# Shaping a nanobody against exodeoxyribonuclease VIII

The target is exodeoxyribonuclease VIII from Sphingobacterium, possibly just one domain of it. Its site combines helical faces, neighbouring loops and the end of the chain, offering both acidic and hydrophobic surfaces.

Target sequence: MERLFTDVMIDIETLDTTPTSVILSIGAVPFNIGDGQAGQEYSSKCNVSMQVRDGHTIGMETLKWWIEQDAGVLSNSLSGGEWVRRSVENLNDFISEKCVDEVRLWSNSPSFDLVILKNALNNPWPFPFWRERDVRTFVAIRSEIAKEFARKATHDPVDDCLRQIDMVCAVYWDLNGISI

Starting nanobody: EVQLVESGGGLVQAGDSLRLSCTASGRSPNTFIRAWFRQAPGKEREFVSVIITFNGKTDYADSVRGRFSISADSAKNTVYLQMNSLKPEDTAVYYCAVIGLNAPYRFRSEDGAAHWGQGTQVTVSS

A model of the two together, with the target as the first chain:
């Protein structure tokens, strides 16, 4: 049986900024904060039309932002994809399979990513709230380090997870006093 | 998985300079501790230099200190080894490496490296 991970980084792409937001995509990467190892990712593209039909929201300011970034990428994101409830169920199964029971769920930030994911799930959220970790709050302890990992927004939530793992691990490593 | 590609090796004369490059690509996180090692024929792979890319801290083997300089370009995910005042003793295959976060105190040993490049030959003739 493969080693279980202690942490998971979660990132989503959305068309709004409220709990009812349409989700475009979900990425998650399990990792061990202590040694920086990361596992195979979870990735899912979510069906926009089914979400809108179910009453999920699109924010005009968010939509304008996407068009300004790359209208072609947005257009591709709007077609196809998985039923969002299935995508979130599969995410939670993935976490339970790859991670320890005491897993820490990281995102930037849970008040955005996890709230939206919880709202998209018809069943109770299976993870205790005290396991949630906020990338934004944690890396602020060493904001000068976090700045070295700042990048343009990407359209791939797995790439954003990897960048956030870099930031968290670098700050953690620095806080533990390890230097060359 | 991360892939490391070295370039810039070649044949030069003693006293010349040469600059090696190492570009990291792929989807592996935590590649911010970067190092150069070298291996002469019949010898063990030995430490040359290390850099922490996000803060610019560096270290060098005594045999190259003052002659070699390591630097990084984070936008290109590339590290460089500027080798000045080259000597025949610098002849080796030069490897770049990523040092694992669980082994930062072992950056002078090949045991600390999580990922290796394929190497680039540097030959310094008299």
């Amino acid at each position: 049986m493969e080693r279980l991970f202690t942490d998971v980084m979660i990132d989503i792409e959305t068309l709004d900024t409220t709990p009812t937001s349409v989700i475009l995509s979900i990425g998650a990467v399990p990792f061990n904060i202590g040694d920086g190892q990361a596992g195979q990712e979870y990735s899912s593209k979510c069906n926009v039309s089914m979400q809108v039909r179910d009453g999920h929201t699109i924010g005009m300011e968010t939509l304008k932002w996407w068009i300004e970034q790359d209208a072609g990428v947005l257009s591709n994101s709007l077609s196809g994809g998985e039923w969002v409830r299935r995508s979130v169920e599969n995410l939670n199964d993935f976490i339970s399979e790859k991670c320890v029971d005491e897993v820490r769920l990281w995102s930037n930030s849970p008040s955005f990513d996890l709230v939206i994911l919880k709202n998209a799930l018809n069943n109770p959220w299976p993870f205790p709230f005290w396991r949630e970790r906020d990338v934004r709050t944690f890396v602020a302890i060493r904001s000068e380090i976090a700045k070295e990992f700042a990048r343009k927004a990407t359209h791939d939530p797995v790439d954003d997870c990897l960048r956030q793992i870099d930031m968290v691990c670098a700050v953690y490593w620095d806080l533990n006093g390890i230097s060359i | 998985e991360v892939q490391l590609v070295e370039s810039g090796g070649g044949l030069v004369q003693a006293g010349d300079s040469l600059r090696l490059s190492c570009t990291a690509s792929g989807r592996s996180p935590n590649t911010f501790i970067r190092a150069w090692f070298r291996q002469a024929p019949g010898k063990e792979r030995e430490f040359v230099s290390v850099i922490i890319t996000f803060n610019g801290k560096t270290d060098y083997a005594d045999s190259v200190r003052g002659r070699f300089s390591i630097s990084a370009d984070s936008a290109k995910n590339t590290v460089y080894l500027q080798m000045n005042s080259l000597k025949p003793e610098d002849t080796a295959v030069y490897y770049c490496a990523v040092i694992g976060l669980n082994a930062p105190y072992r950056f002078r040993s090949e045991d600390g490296a999580a990922h290796w490049g394929q190497g680039t030959q540097v030959t310094v003739s008299s």

All structures and changes in binding here come from computation, not measurement. Numbering runs sequentially along each chain, without an antibody scheme. Every replacement is in the binder, and each variant is compared with the parent sequence, the best design up to that point.

## Variant 1

Problem: Before I order A103K, Y105P and A114K in CDR3, tell me: do they hurt binding?

Solution: No, they are predicted to help. None of the old residues holds a steady contact. Now K103 rests against target G34 and P105 grazes target W173, while K114 stays uninvolved. Proline may steady the loop, but no single replacement can be credited. All three enter the parent sequence.

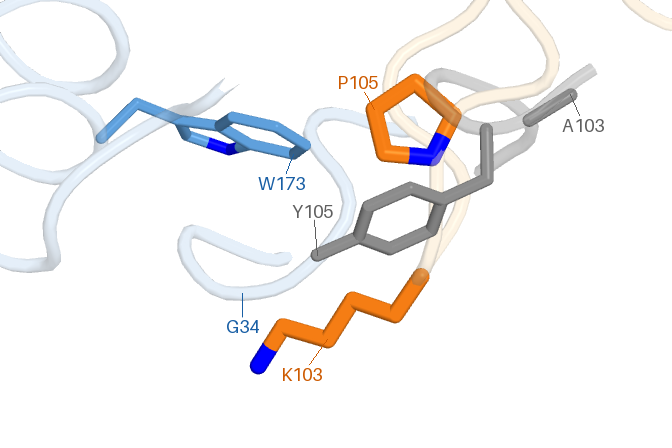
Y105P and A103K near target G34 and W173, with the old binder laid onto the new pose; old side chains are gray, new ones orange and target residues blue. Throughout, dashed lines are the polar contacts of just the one model drawn; only those that persist from model to model count as bonds in the text.

## Variant 2

Problem: Does the variant with I52W, D59V and P105W bind less or more avidly than the parent sequence?

Solution: Far less avidly, by prediction. In the parent's CDR2, I52 lies against target I178 and I180, and D59 against I180; P105 brushes target W173. The variant finds no reliable pose and is dropped. Two bulky tryptophans may crowd this region.

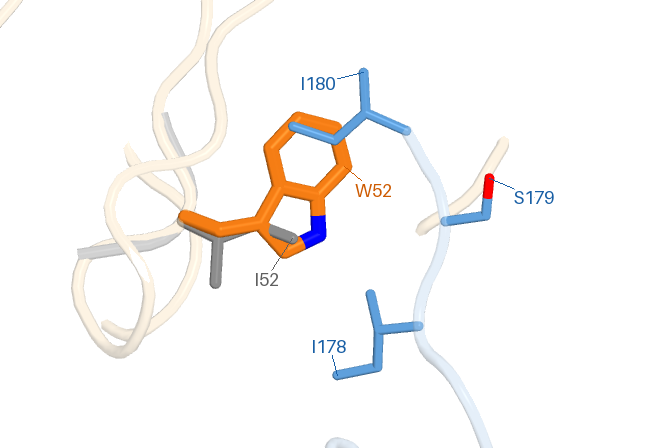
I52W near target I178, S179 and I180, with the variant laid onto the earlier design's pose.

## Variant 3

Problem: I'm worried N30G, T31P and F107Y might wreck binding. Should I be?

Solution: Yes, binding is predicted to worsen sharply. In CDR1, G30 keeps the backbone hydrogen bond to target D166 but loses asparagine's bond to target G36 and its contact with C169. P31 gives up a faint touch on D166. In CDR3, Y107 keeps target I180 but leaves S179. Glycine and proline may also distort CDR1. The parent sequence stays.

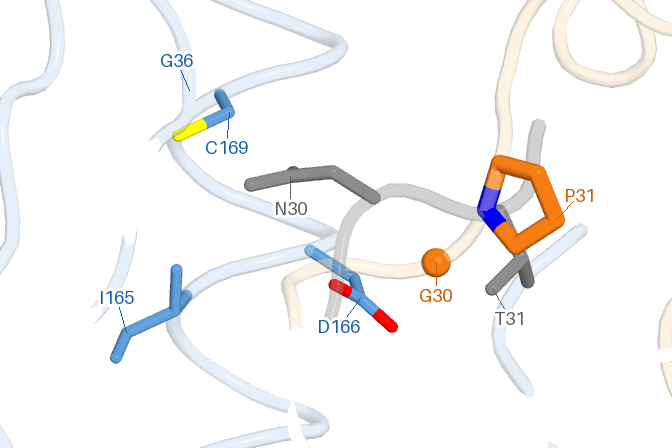
N30G and T31P beside target G36, I165, D166 and C169.

## Variant 4

Problem: Assess whether F32W in CDR1 damages binding.

Solution: It doesn't; computed binding improves. F32 sits against target F149, C169 and A170. Tryptophan keeps these partners and also reaches W173 and I178, so its larger ring probably fills this hydrophobic patch better. F32W is carried forward.

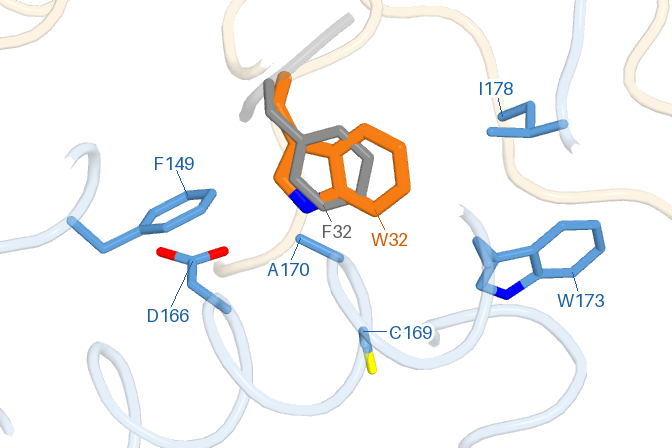
F32W among target F149, D166, C169, A170, W173 and I178.

## Variant 5

Problem: Before F107Y goes on the order sheet alone, does it hurt binding?

Solution: No, it is essentially neutral in the prediction. F107 touches target I178, S179 and I180, whereas tyrosine keeps only I180, which binder K57 now meets too. This hints that the CDR1 replacements caused the loss in variant 3. The parent sequence is unchanged.

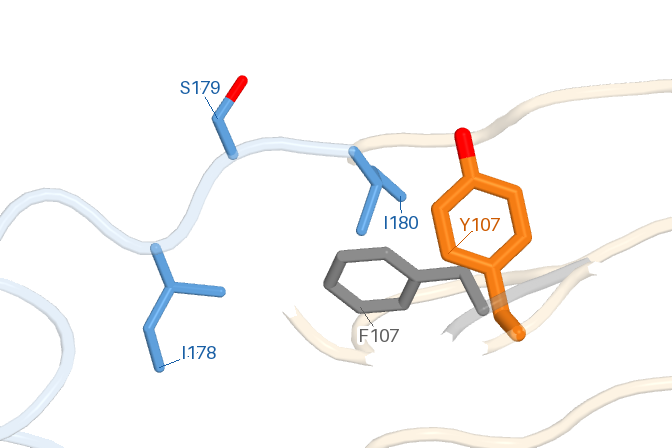
F107Y beside target I178, S179 and I180.

## Variant 6

Problem: May I ask whether the P105K variant binds less or more avidly than its parent?

Solution: Less avidly, according to the model. In this parent, P105 of CDR3 rests on target I178, while lysine finds no lasting partner. A flexible, charged side chain seems a poor substitute for a compact ring here. Proline stays.

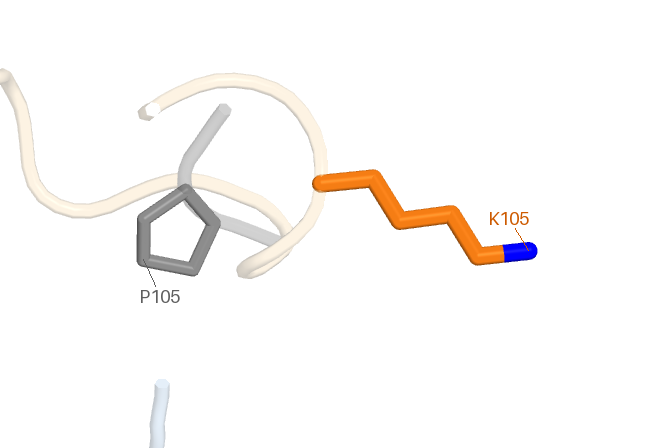
P105K, with the old binder laid onto the new pose and no target residue close enough to draw.

## Variant 7

Problem: Should I worry that F54R, K57I and D59N in CDR2 might wreck binding?

Solution: Yes, predicted binding falls steeply. F54 nestles against target I145, E148, F149, A170 and D174, while K57 and D59 touch target I180, K57 only lightly. The variant has no dependable pose and is discarded. Putting a charge on F54's partly hydrophobic patch is a plausible cause, though not isolated.

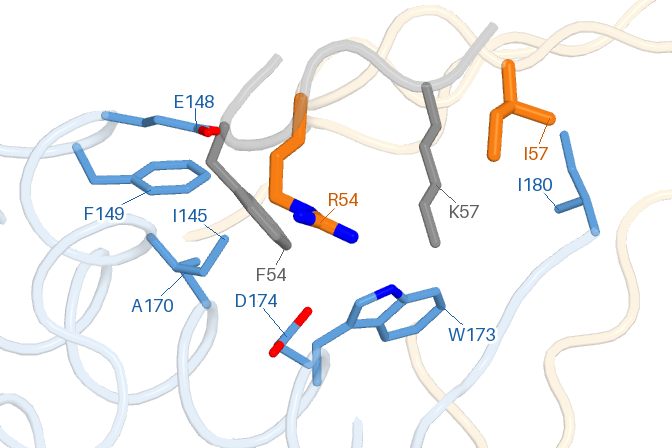
F54R and K57I with target I145, E148, F149, A170, W173, D174 and I180.

## Variant 8

Problem: Assess whether I33L, K103P and F107Y damage binding.

Solution: They don't; modelled binding improves. In CDR1, L33 trades a faint contact with target I178 for packing against target W173. In CDR3, position 103 moves the opposite way, from W173 to I178, and Y107 again keeps only target I180. Binder K57 gains a hydrogen bond to target S179.

Since F107Y alone is neutral in variant 5, better hydrophobic fit from L33, P103 or both is the likelier explanation. All three join the parent sequence.

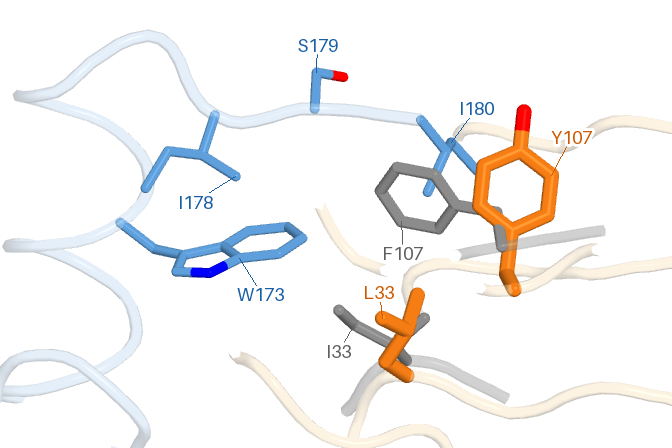
F107Y and I33L near target W173, I178, S179 and I180.

## Variant 9

Problem: Before I order N30S, P105V and Y107W, tell me: do they hurt binding?

Solution: Yes, binding is expected to suffer. S30 keeps the backbone bond to target D166 but loses the hydrogen bond to target G36 and the contact with C169, perhaps because serine is shorter. V105 only skims target W173 and I178, where proline sits firmly on W173. W107 still meets target I180. None is kept.

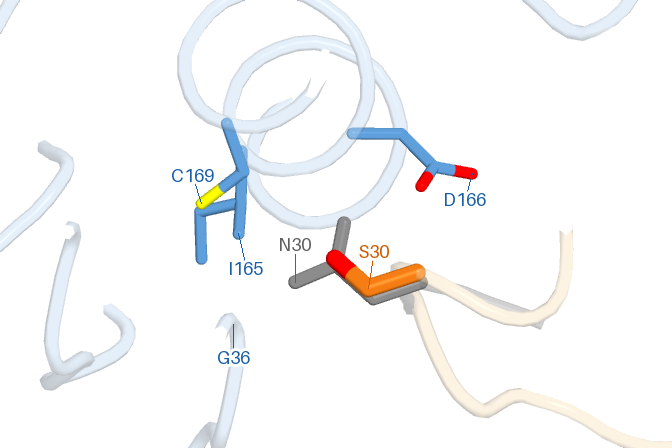
N30S beside target G36, I165, D166 and C169.

## Variant 10

Problem: Does the P104V variant bind less or more avidly than the parent sequence?

Solution: Less avidly, the prediction says. Neither residue at this CDR3 position touches the target steadily, so the effect looks indirect. Binder L33 loses target W173, P103 loses target I178, and K57 loses its bond to target S179. Proline may hold the loop in shape, and it stays.

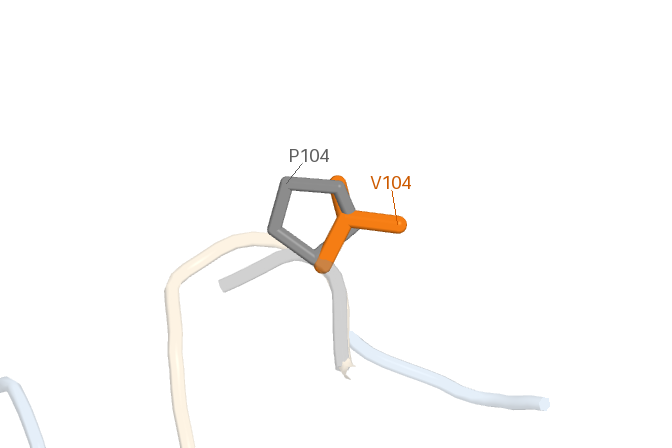
P104V, with no target residue close enough to draw.

## Variant 11

Problem: I'm worried about N30W, K57M and Y107W. Should I be?

Solution: Yes, binding is predicted to be much weaker. W30 still hydrogen-bonds to target G36 and D166 but leaves C169. Methionine at CDR2 position 57 touches target S179 and I180 but lacks lysine's hydrogen bond, and W107 stays on I180. These modest changes do not fully explain so large a loss. The variant is set aside.

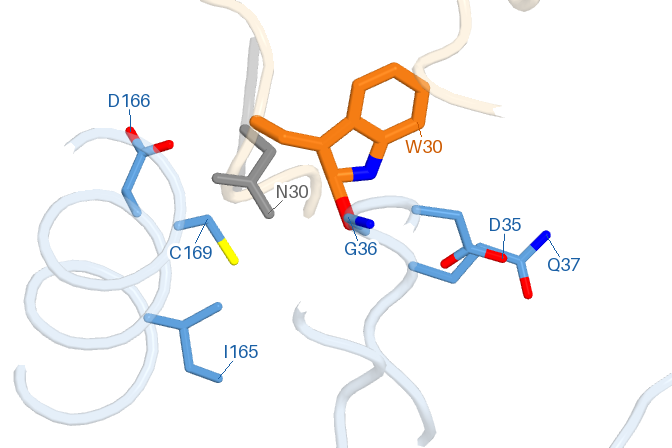
N30W among target D35, G36, Q37, I165, D166 and C169.

## Variant 12

Problem: Assess whether R27F in CDR1 damages binding.

Solution: It does; computed binding suffers greatly. R27 forms salt bridges with target D156 and D159 and leans on V158. Phenylalanine cannot pair with those acids, and no credible pose emerges. The charge pairing probably anchors the binder, so arginine stays.

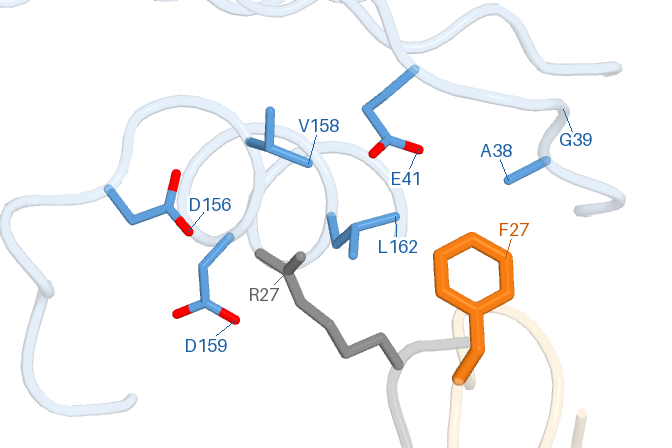
R27F with target A38, G39, E41, D156, V158, D159 and L162.

## Variant 13

Problem: Before I order R27V, N30M and F54I, do they hurt binding?

Solution: Yes, severely in the prediction, with no trustworthy pose. Together they remove the arginine that pairs with target D156 and D159, the amide that bonds to target G36, and the ring against target I145 and F149. Given variant 12, losing arginine may be enough. The parent sequence stands.

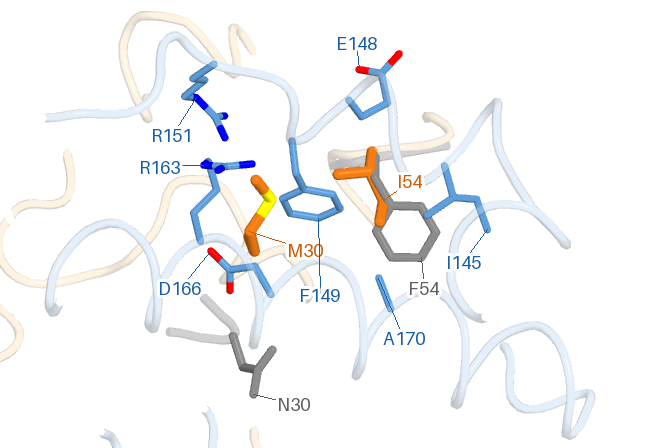
F54I and N30M near target I145, E148, F149, R151, R163, D166 and A170, with the variant laid onto the earlier design's pose.

## Variant 14

Problem: May I ask whether the I52L variant binds less or more avidly than its parent?

Solution: Less avidly, as modelled. I52 in CDR2 fits against target W173 and I180, whereas leucine only grazes them and S179. The two side chains are the same size, so isoleucine's branching near the backbone probably matters. I52 is retained.

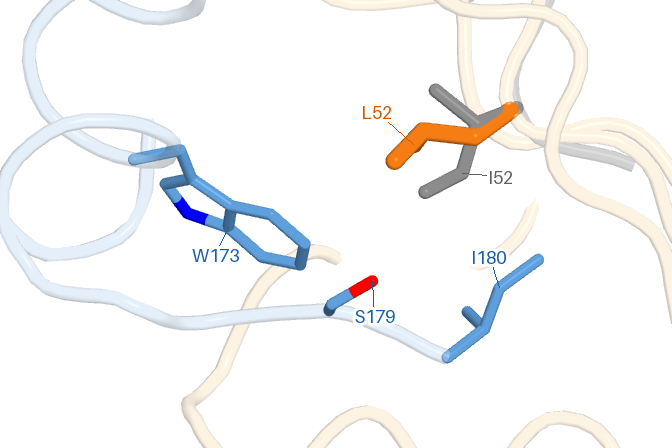
I52L beside target W173, S179 and I180.

## Variant 15

Problem: Might L33T, L101Q and P103I wreck binding?

Solution: Yes, predicted binding worsens greatly. T33 keeps just a slight touch on target W173. In CDR3, Q101 keeps W173 and adds target D35, while I103 keeps target I178 and adds W173. Polar side chains beside W173, or the lost proline, may outweigh the added contacts. None is adopted.

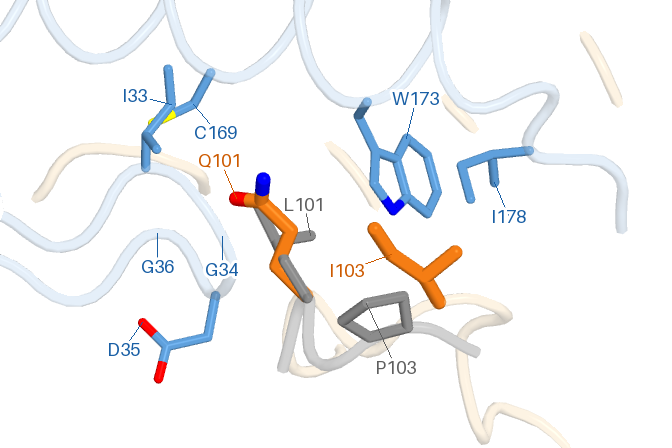
L101Q and P103I near target I33, G34, D35, G36, C169, W173 and I178.

## What this target wants

The best design is variant 8, which differs from the start by F32W, I33L, A103P, Y105P, F107Y and A114K. It is predicted to bind far better, with a confidently modelled interface.

Final sequence: EVQLVESGGGLVQAGDSLRLSCTASGRSPNTWLRAWFRQAPGKEREFVSVIITFNGKTDYADSVRGRFSISADSAKNTVYLQMNSLKPEDTAVYYCAVIGLNPPPRYRSEDGAKHWGQGTQVTVSS

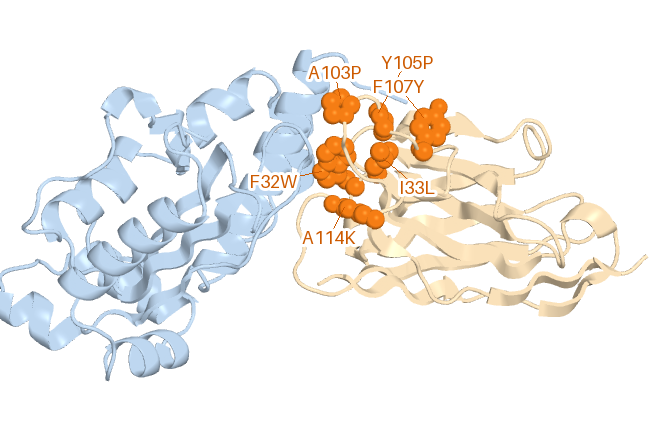
The final complex, with the target pale blue, the binder pale orange and side chains that differ from the start as orange spheres.

In CDR1, the predictions favor arginine at 27 against target D156 and D159, and tryptophan at 32 against target F149, A170 and W173. Asparagine at 30 also looks preferable, though it is only replaced in combinations.

In CDR2, they favor isoleucine at 52 against target W173 and I180. With less certainty, they support phenylalanine at 54 on the target's I145 and F149 patch, and lysine at 57 bonding to target S179.

Around target W173 and I178, the preferred design places leucines at 33 and 101 and prolines at 103 and 105, with P104 apparently supporting the loop. Position 107 accepts phenylalanine or tyrosine against target I180.

The predictions argue against removing the charge at 27, reshaping the side chain at 52, or replacing P104 or P105, and more tentatively against polar residues at 33 and 101.